Side-chain recognition between an antibody Fv and a bacterial damage-inducible protein

The target was a bacterial damage-inducible protein, or possibly one domain of it, with the sequence: MRSIRYSTKFKKNLELMIRRGKDVETIKVVIAALAEGRMLDRKYKDHALTGNFVGFRDCHIEPDWILIYRIEDEILYLEKTGTHSDLFR

The starting binder was an antibody Fv with these heavy-chain (HC) and light-chain (LC) variable domains: VH: QVQLQQSGPRLVRPSQTLSLTCAISGDSITGSLREWSWIRQSPSRGLEWLGRTTVGKKQRNYYAVSVKSRITVNPDTSRNQFTLQLNSVTPEDTALYYCARELYISIDQNVFDYWGQGTLVTVSS VL: QSALTQPASVSGSPGQSITISCTGTSSDDGEYDGISWYQQHPDKAPKVLLYDVSKRPSGVSSRFSGSKSGNTASLTISGLQAEDQADYHCSSIDLVVYAVFGGGTKLTVL

Predicted complex (target, then binder):
Amino acid sequence: MRSIRYSTKFKKNLELMIRRGKDVETIKVVIAALAEGRMLDRKYKDHALTGNFVGFRDCHIEPDWILIYRIEDEILYLEKTGTHSDLFR
Amino acid sequence: QVQLQQSGPRLVRPSQTLSLTCAISGDSITGSLREWSWIRQSPSRGLEWLGRTTVGKKQRNYYAVSVKSRITVNPDTSRNQFTLQLNSVTPEDTALYYCARELYISIDQNVFDYWGQGTLVTVSS
Amino acid sequence: QSALTQPASVSGSPGQSITISCTGTSSDDGEYDGISWYQQHPDKAPKVLLYDVSKRPSGVSSRFSGSKSGNTASLTISGLQAEDQADYHCSSIDLVVYAVFGGGTKLTVL
């Protein structure tokens, strides 16, 4: 099992998604799986990012709900979450 | 006012299944940001969270690692209640069992804001 | 994974302030780890006193206050009264899904 660290930005991002009506349990399922070291279902489209974002991973909680995270030294870092528009321009 | 009313047998034989029911009034089991939990209390272990169910588009369950292989929590939306089943009990499962509403506050905080009255379950021959 | 450690007992006299500690609230960077506190009188179910470290539900006396420093959370009861004699439990969430409780603290009012 991995320890979890939340960025301040991640917490604010998540509050915004909940205010938009998203179900927090959906992202908790993914976070719990990552913390337990389980492989994500293919539907989450989990993949490594490249370029300036080497070391980060992207997965899709829903088609337009993205979680940006990284794993380092058995710590799960939750960095950002939101729509593609929220996170990328 | 939210009330949680527990029912179920108070004596269970070793190796059998412990089963308890929690009936909810003043709230809906399908309410948003609500999770429905079982907690037990014994002198040797204090309060011990056992597991929860969350009712939404899909039922989602989480269980404490210590009981994960033996526990099931099931909602019954038509009766507005949820149940605990704990298989293969031993005398170490003797405890005071509570159901509780677990309200979501933030990603790192839930709160148990309403509790059932408690059911002392004894596991012995 | 985290274990929450509370003192087994504390005591105080009426009118005094007392503090109950809860240590080991998850990782070393527990700056935003939530903690909740519950009061339990004999033969009664627990009742929430505080959540999110220091927030009081409606109907809970302002004599109950909470704080957190590092990996230690504290419940402070000011103006101690006889009816405050009870067990006090802290709770937190581990790995976003696992609720954990401290061992409980028995408060005796002398």
């Amino acid at each position: 099992m991995r320890s979890i660290r939340y960025s301040t930005k991640f917490k604010k991002n998540l509050e915004l998604m909940i205010r938009r009506g998203k179900d927090v349990e959906t992202i908790k399922v993914v976070i719990a799986a990552l913390a337990e070291g389980r492989m994500l279902d293919r539907k989450y489209k989990d993949h490594a990012l490249t370029g300036n974002f080497v070391g980060f991973r992207d997965c899709h909680i829903e088609p337009d709900w993205i979680l940006i995270y990284r794993i380092e030294d058995e710590i799960l870092y939750l960095e950002k979450t939101g729509t593609h528009s929220d996170l990328f321009r | 006012q939210v009330q949680l009313q527990q029912s179920g047998p108070r004596l269970v034989r070793p190796s059998q299944t412990l089963s308890l029911t929690c009936a909810i009034s003043g709230d809906s089991i399908t309410g948003s940001l609500r999770e429905w939990s079982w907690i037990r209390q014994s002198p040797s272990r204090g309060l011990e969270w056992l597991g929860r169910t969350t009712v939404g588009k899909k039922q989602r369950n989480y269980y404490a690692v210590s009981v994960k292989s033996r526990i099931t929590v099931n909602p019954d939306t038509s009766r507005n209640q949820f149940t605990l089943q704990l298989n293969s009990v031993t005398p170490e499962d003797t405890a005071l069992y509570y159901c509780a509403r677990e309200l979501y506050i933030s990603i790192d905080q839930n709160v148990f804001d309403y509790w059932g009255q408690g059911t002392l379950v004894t596991v012995s021959s | 994974q985290s274990a929450l450690t509370q003192p087994a007992s504390v005591s105080g006299s009426p009118g005094q302030s007392i503090t109950i500690s809860c240590t080991g609230t998850s990782s070393d960077d527990g700056e935003y780890d939530g903690i909740s506190w519950y009061q339990q009188h004999p033969d009664k179910a627990p009742k929430v006193l505080l959540y999110d470290v220091s927030k009081r539900p409606s109907g809970v006396s302002s004599r109950f206050s909470g704080s957190k420093s590092g990996n230690t959370a504290s419940l402070t009861i000011s103006g101690l009264q006889a009816e405050d004699q009870a067990d006090y439990h802290c709770s937190s969430i581990d790995l976003v899904v696992y609720a954990v409780f401290g061992g409980g603290t028995k408060l005796t009012v002398l």

The site comprised the target's N-terminal residues, including a strand from S3 to Y6, and the helical surface running from T8 to E36. It mixed hydrophobic side chains, such as L14, I18, V29 and I31, with charged ones, such as D23, E25 and K28. Binder residues are marked HC or LC throughout, and unmarked residues belong to the target. Numbering is sequential along each chain and follows no antibody scheme.

In the starting complex, CDR-H1 and CDR-H2 faced the region around E25, while CDR-H3 reached from V24 across to Y6 and K11. CDR-L3 lay against the N-terminus and the helical residues I31, A32 and E36. All structures were computed, and whether a substitution strengthened, weakened or preserved binding was likewise decided by calculation, without measurement. Each round was compared with the best design up to that point, called the reference.

Round 1 considered HC R60Y, in CDR-H2, which was predicted to improve binding. The arginine had formed a salt bridge with D23, donated a hydrogen bond to T26 and rested against E25 and V29. Tyrosine gave up the salt bridge but kept the other interactions. The contacts alone did not explain the gain, although a rigid ring may cover this helical surface at a lower cost in conformational freedom than a long, flexible chain. The variant became the reference.

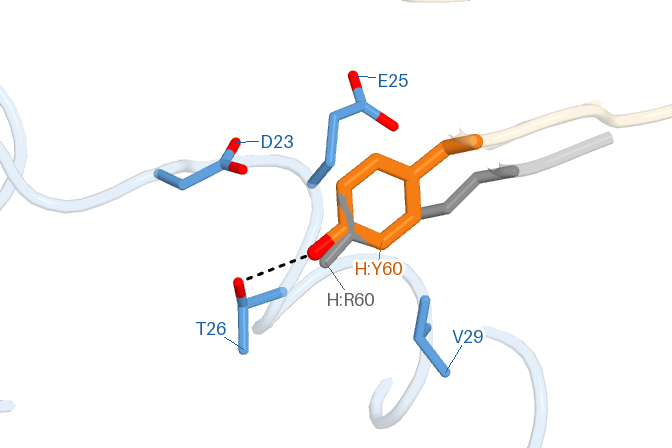
HC R60Y beside target D23, E25, T26 and V29, with the old side chain in gray, the new one in orange and target residues in blue. The close-ups each come from a single predicted structure, whose polar contacts are dashed; some don't hold up in repeat predictions, and the text doesn't count them.

In round 2, the computed effect of LC V96L on binding was detrimental. In the reference, this CDR-L3 valine sat between strand and helix, touching Y6, I31 and A32. Leucine retained Y6 and I31 but lost A32. The neighboring LC V97 also left A32, and HC I107 came away from K28. The longer side chain probably fitted the space poorly and disturbed the packing around it, and valine was kept.

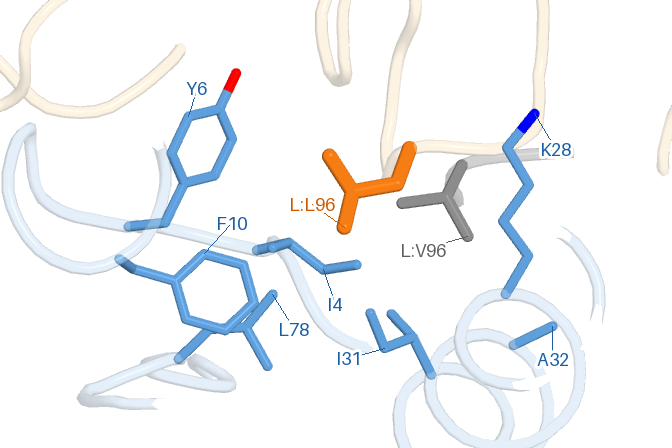
LC V96L among target residues including I4, Y6, K28, I31 and A32.

HC Y60L, modelled in round 3, seemed to hurt binding. Leucine still lay against E25 and V29, but it had no polar group with which to continue the tyrosine's hydrogen bond to T26. This suggested that nonpolar contact supplied only part of what the position needed. Tyrosine stayed.

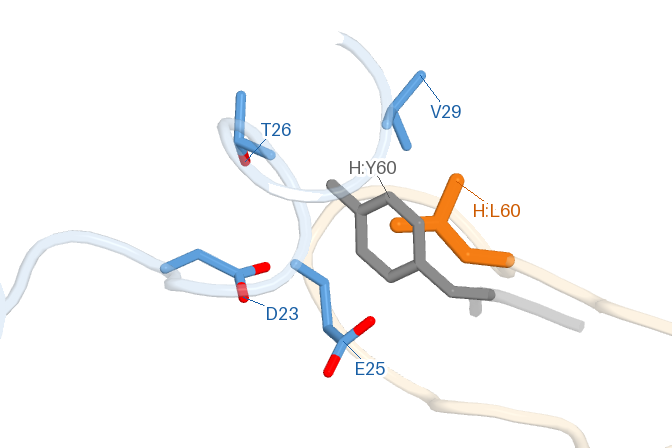
HC Y60L with target D23, E25, T26 and V29.

Round 4 examined HC Y60K, which was expected to worsen binding. Like leucine, lysine preserved the contacts with E25 and V29 and lost the hydrogen bond to T26. Although positively charged, it did not recover the salt bridge that arginine had made with D23. Nearby acidic residues were apparently not enough to favor a cation over a ring bearing a hydroxyl, and the reference stood.

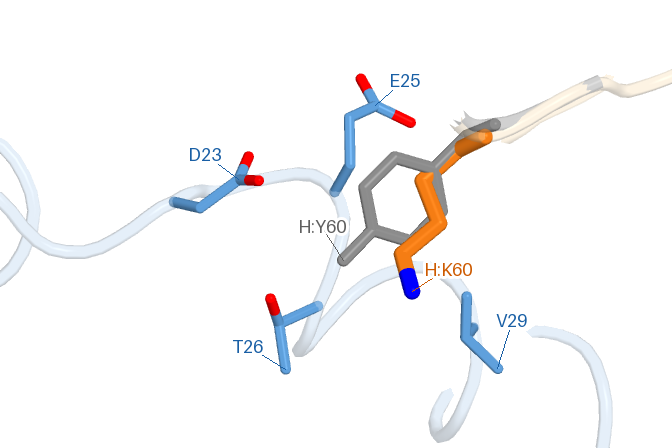
HC Y60K with target D23, E25, T26 and V29.

The predicted effect of LC V96I, in round 5, was unfavorable. Isoleucine touched K28 in place of the valine's partners Y6, I31 and A32. HC I107 lost its contact with K28, and HC R52 came close to that lysine, bringing like charges together, while LC Y98 gained contact with M1. Since isoleucine shares valine's beta-branching, its extra carbon was the likely source of the difficulty. The substitution was set aside.

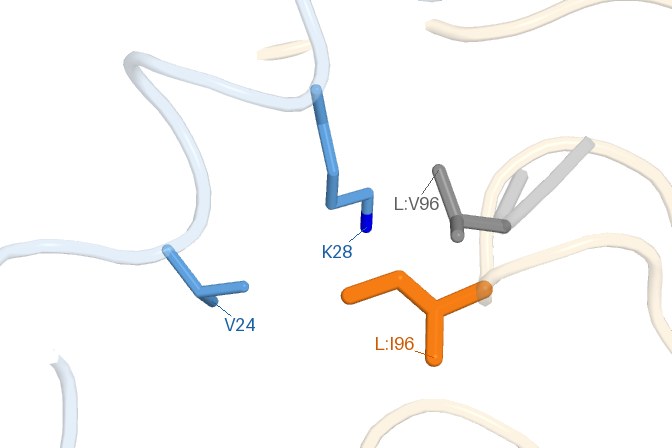
LC V96I near target V24 and K28, with the old binder superimposed on the new pose.

In round 6, HC N110Q in CDR-H3 appeared to weaken the modelled binding. Both amides only grazed K28, so their own contacts offered little explanation. The Fv shifted, however: HC Y104 left I18, and HC I107 left Y6 and K28. New contacts from HC Y62 to E25 and K28, and from HC V65 to M1, evidently did not compensate. The asparagine, which was retained, may have helped to position its loop.

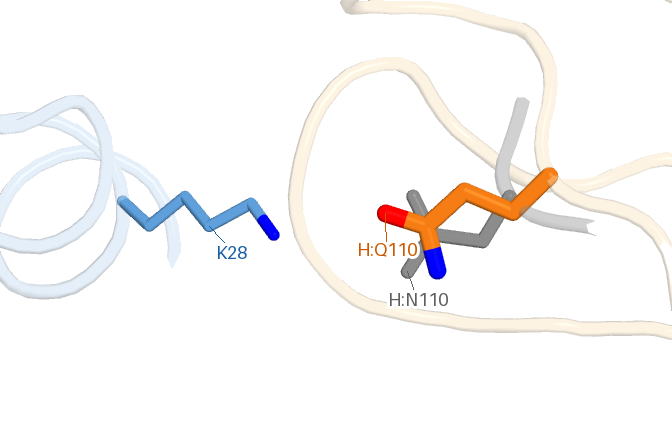
HC N110Q beside target K28.

Round 7 took up LC L95F, in CDR-L3, which lowered predicted binding. Leucine had touched M1 in the reference, and the larger phenylalanine reached I4 and A35 as well. The binder moved, bringing HC Y62 against K28, HC V65 against M1 and HC K68 into a salt bridge with E36. At the same time HC I107 lost K28 and LC V96 lost A32. The added contacts were presumably worth less than the fit they displaced, and leucine remained.

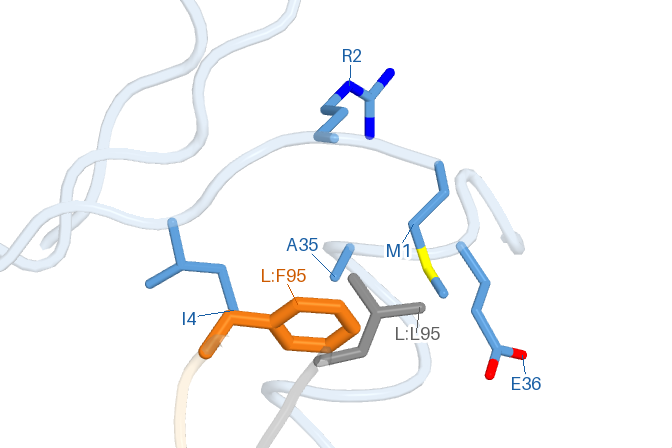
LC L95F with target M1, R2, I4, A35 and E36.

The effect of HC Y104G, in round 8, was computed to be detrimental. This CDR-H3 tyrosine had covered the hydrophobic I18 and V24, whereas glycine made no lasting contact. In the altered pose, HC T54 left E25, HC I107 left K28 and LC V97 left A32, although HC Y62 and HC K68 found polar partners in E25 and E36, respectively. Removing the ring probably exposed nonpolar surface and may also have loosened the loop. The reference was unchanged.

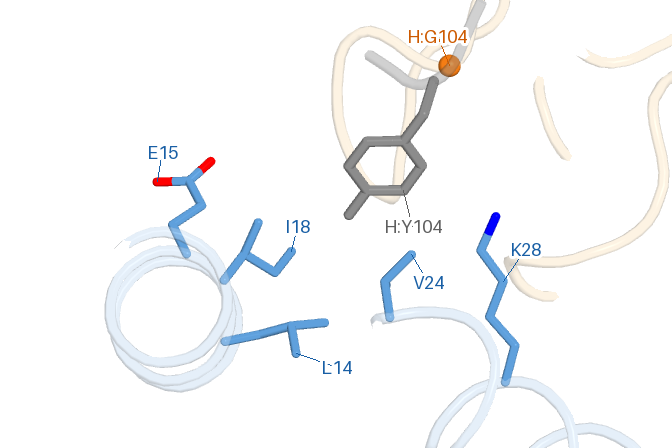
HC Y104G with target L14, E15, I18, V24 and K28.

In round 9, HC E35Y in CDR-H1 seemed to help predicted binding greatly. The glutamate had formed a salt bridge with K28, but it had also placed its negative charge close to E25. Tyrosine made hydrogen bonds to both residues and lay against E25. Nearby, HC Y60 gained a hydrogen bond to D23 and HC Y62 to E25, while LC V97 lost contact with A32. The likely explanation was that a neutral hydroxyl, able both to donate and to accept, could serve adjacent residues of opposite charge without repelling either. This design, carrying HC E35Y and HC R60Y, became the reference.

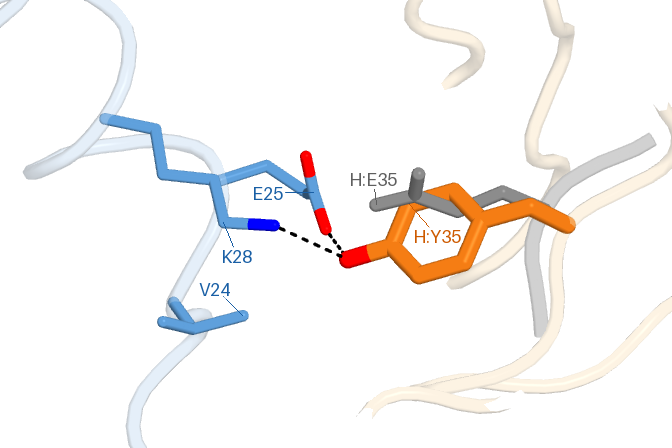
HC E35Y with target V24, E25 and K28.

Round 10 considered LC E31S, which was predicted to leave binding about the same. The CDR-L1 glutamate had only brushed Y6 and T8, and the shorter serine made no persistent contact. Little seemed to depend on the charge at this edge of the interface, and the substitution was not adopted.

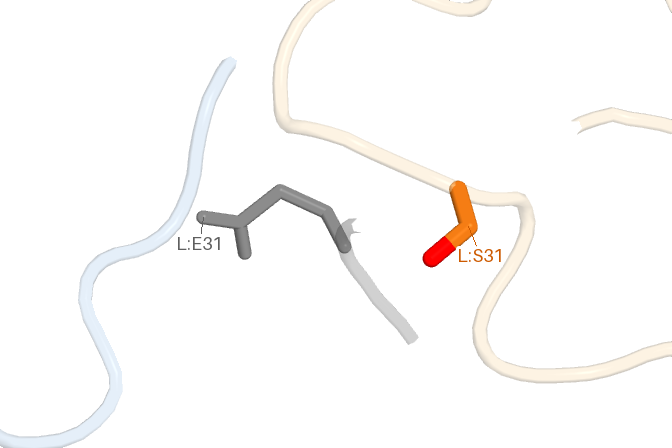
LC E31S, with the old binder superimposed on the new pose and no target residue near enough to show.

The modelled effect of HC K58R, in round 11, was essentially neutral. Although the position lay in CDR-H2, neither lysine nor arginine engaged the target consistently. The exchange also conserved the charge, which probably left little to distinguish the two designs. Lysine was kept.

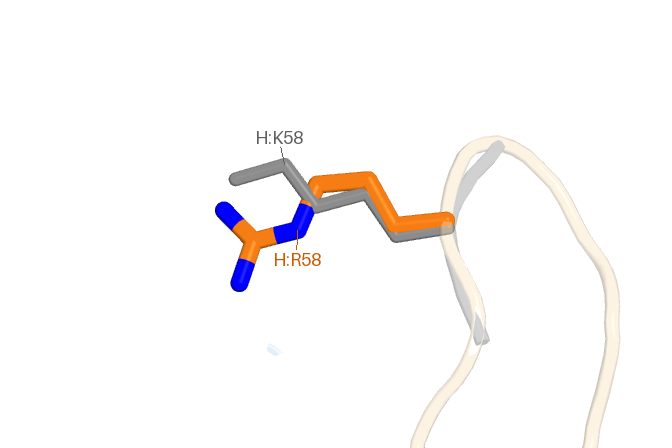
HC K58R, with no target residue close enough to be drawn.

LC Y32H, in round 12, seemed not to matter for computed binding. Neither ring held a stable contact with the target from this CDR-L1 position, so the change in size and polarity presumably had no partner to act upon. The reference kept its tyrosine.

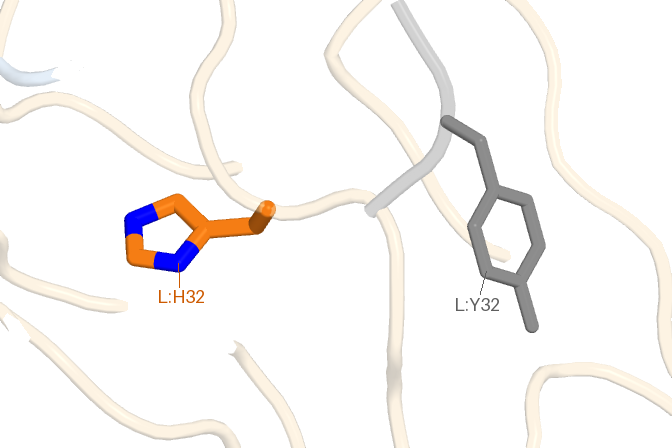
LC Y32H, with the old binder overlaid on the new pose and no target residue within drawing range.

Round 13 examined LC V96N, which was predicted to worsen binding severely. Asparagine kept none of the valine's contacts with Y6, I31 and A32. The pose changed, HC Y104 lost I18 and K28, and HC K57 lost a hydrogen bond to the backbone of G21. HC Y62 met K28, and HC K68 paired with E36 but also approached the like-charged R38. An amide is costly to strip of water, and this largely nonpolar recess probably offered nothing in return. Valine was retained.

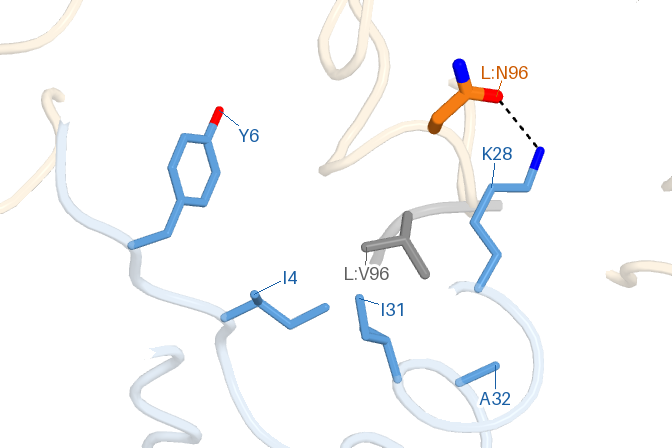
LC V96N with target I4, Y6, K28, I31 and A32.

In round 14, the predicted effect of LC E31D was roughly neutral. Aspartate exchanged the glutamate's glancing contacts with Y6 and T8 for similarly faint ones along the strand from S3 to Y6. The hydrogen bond from HC K57 to the G21 backbone disappeared without evident cost. Together with the serine result, this suggested a tolerant peripheral position, and the reference stood.

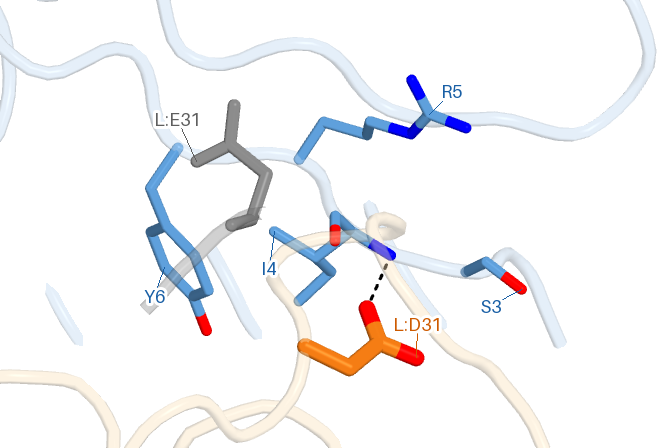
LC E31D near target S3, I4, R5 and Y6, with the old binder overlaid on the new pose.

LC V96S, modelled in round 15, appeared to hurt binding. Serine still touched I31 but lost Y6 and A32. HC Y104 came away from I18 and V24, and HC K57 from G21. As with asparagine, HC Y62 met K28, while HC K68 paired with E36 and drew near R38. Serine was probably too small and too polar to fill the valine's place, and it was not carried forward.

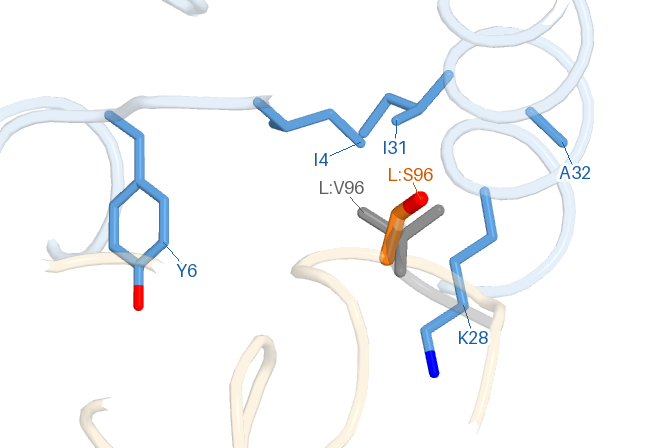
LC V96S with target I4, Y6, K28, I31 and A32.

The best design overall was the reference established in round 9, which combined HC E35Y and HC R60Y with an unchanged light chain. It was predicted to bind far better than the starting Fv, and its interface was modelled with confidence. Its sequences were: VH: QVQLQQSGPRLVRPSQTLSLTCAISGDSITGSLRYWSWIRQSPSRGLEWLGRTTVGKKQYNYYAVSVKSRITVNPDTSRNQFTLQLNSVTPEDTALYYCARELYISIDQNVFDYWGQGTLVTVSS VL: QSALTQPASVSGSPGQSITISCTGTSSDDGEYDGISWYQQHPDKAPKVLLYDVSKRPSGVSSRFSGSKSGNTASLTISGLQAEDQADYHCSSIDLVVYAVFGGGTKLTVL

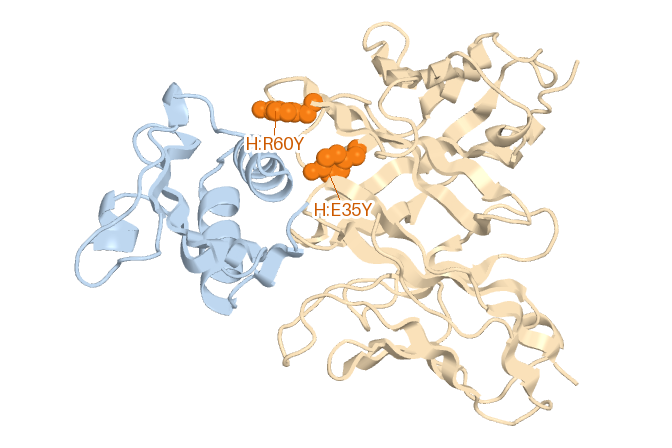
The whole final complex, with the target in pale blue, the binder in pale orange and the side chains introduced by HC E35Y and HC R60Y as orange spheres.

At the charged patch formed by D23, E25 and K28, the predictions favored neutral aromatic side chains able to form hydrogen bonds. HC Y35, which gave the largest gain, engaged both E25 and K28. HC Y60 lay over D23, E25 and V29, and in the final model its hydrogen bond went to D23 rather than T26. HC T54 and HC Y62 also met E25. Glutamate at HC 35, and arginine, lysine or leucine at HC 60, all fared worse than tyrosine, even where they supplied a salt bridge.

On the hydrophobic surface, the predictions favored preserving a close fit. LC 96 called for a small nonpolar side chain against Y6, I31 and A32, where valine outperformed both larger and more polar replacements. Leucine was preferred to phenylalanine at LC 95, tyrosine to glycine at HC 104, and asparagine to glutamine at HC 110. The final interface also included HC I107 against Y6, L14 and K28, salt bridges from HC D108 to K11 and from LC D29 to R5, and a hydrogen bond from LC Y98 to E36, though none of these positions was varied. The substitutions tried at LC 31, LC 32 and HC 58 made little difference. The changes to avoid, according to the predictions, were added bulk at LC 95 or LC 96, polarity at LC 96, and those that drew CDR-H3 away from its hydrophobic partners, even when new contacts appeared elsewhere.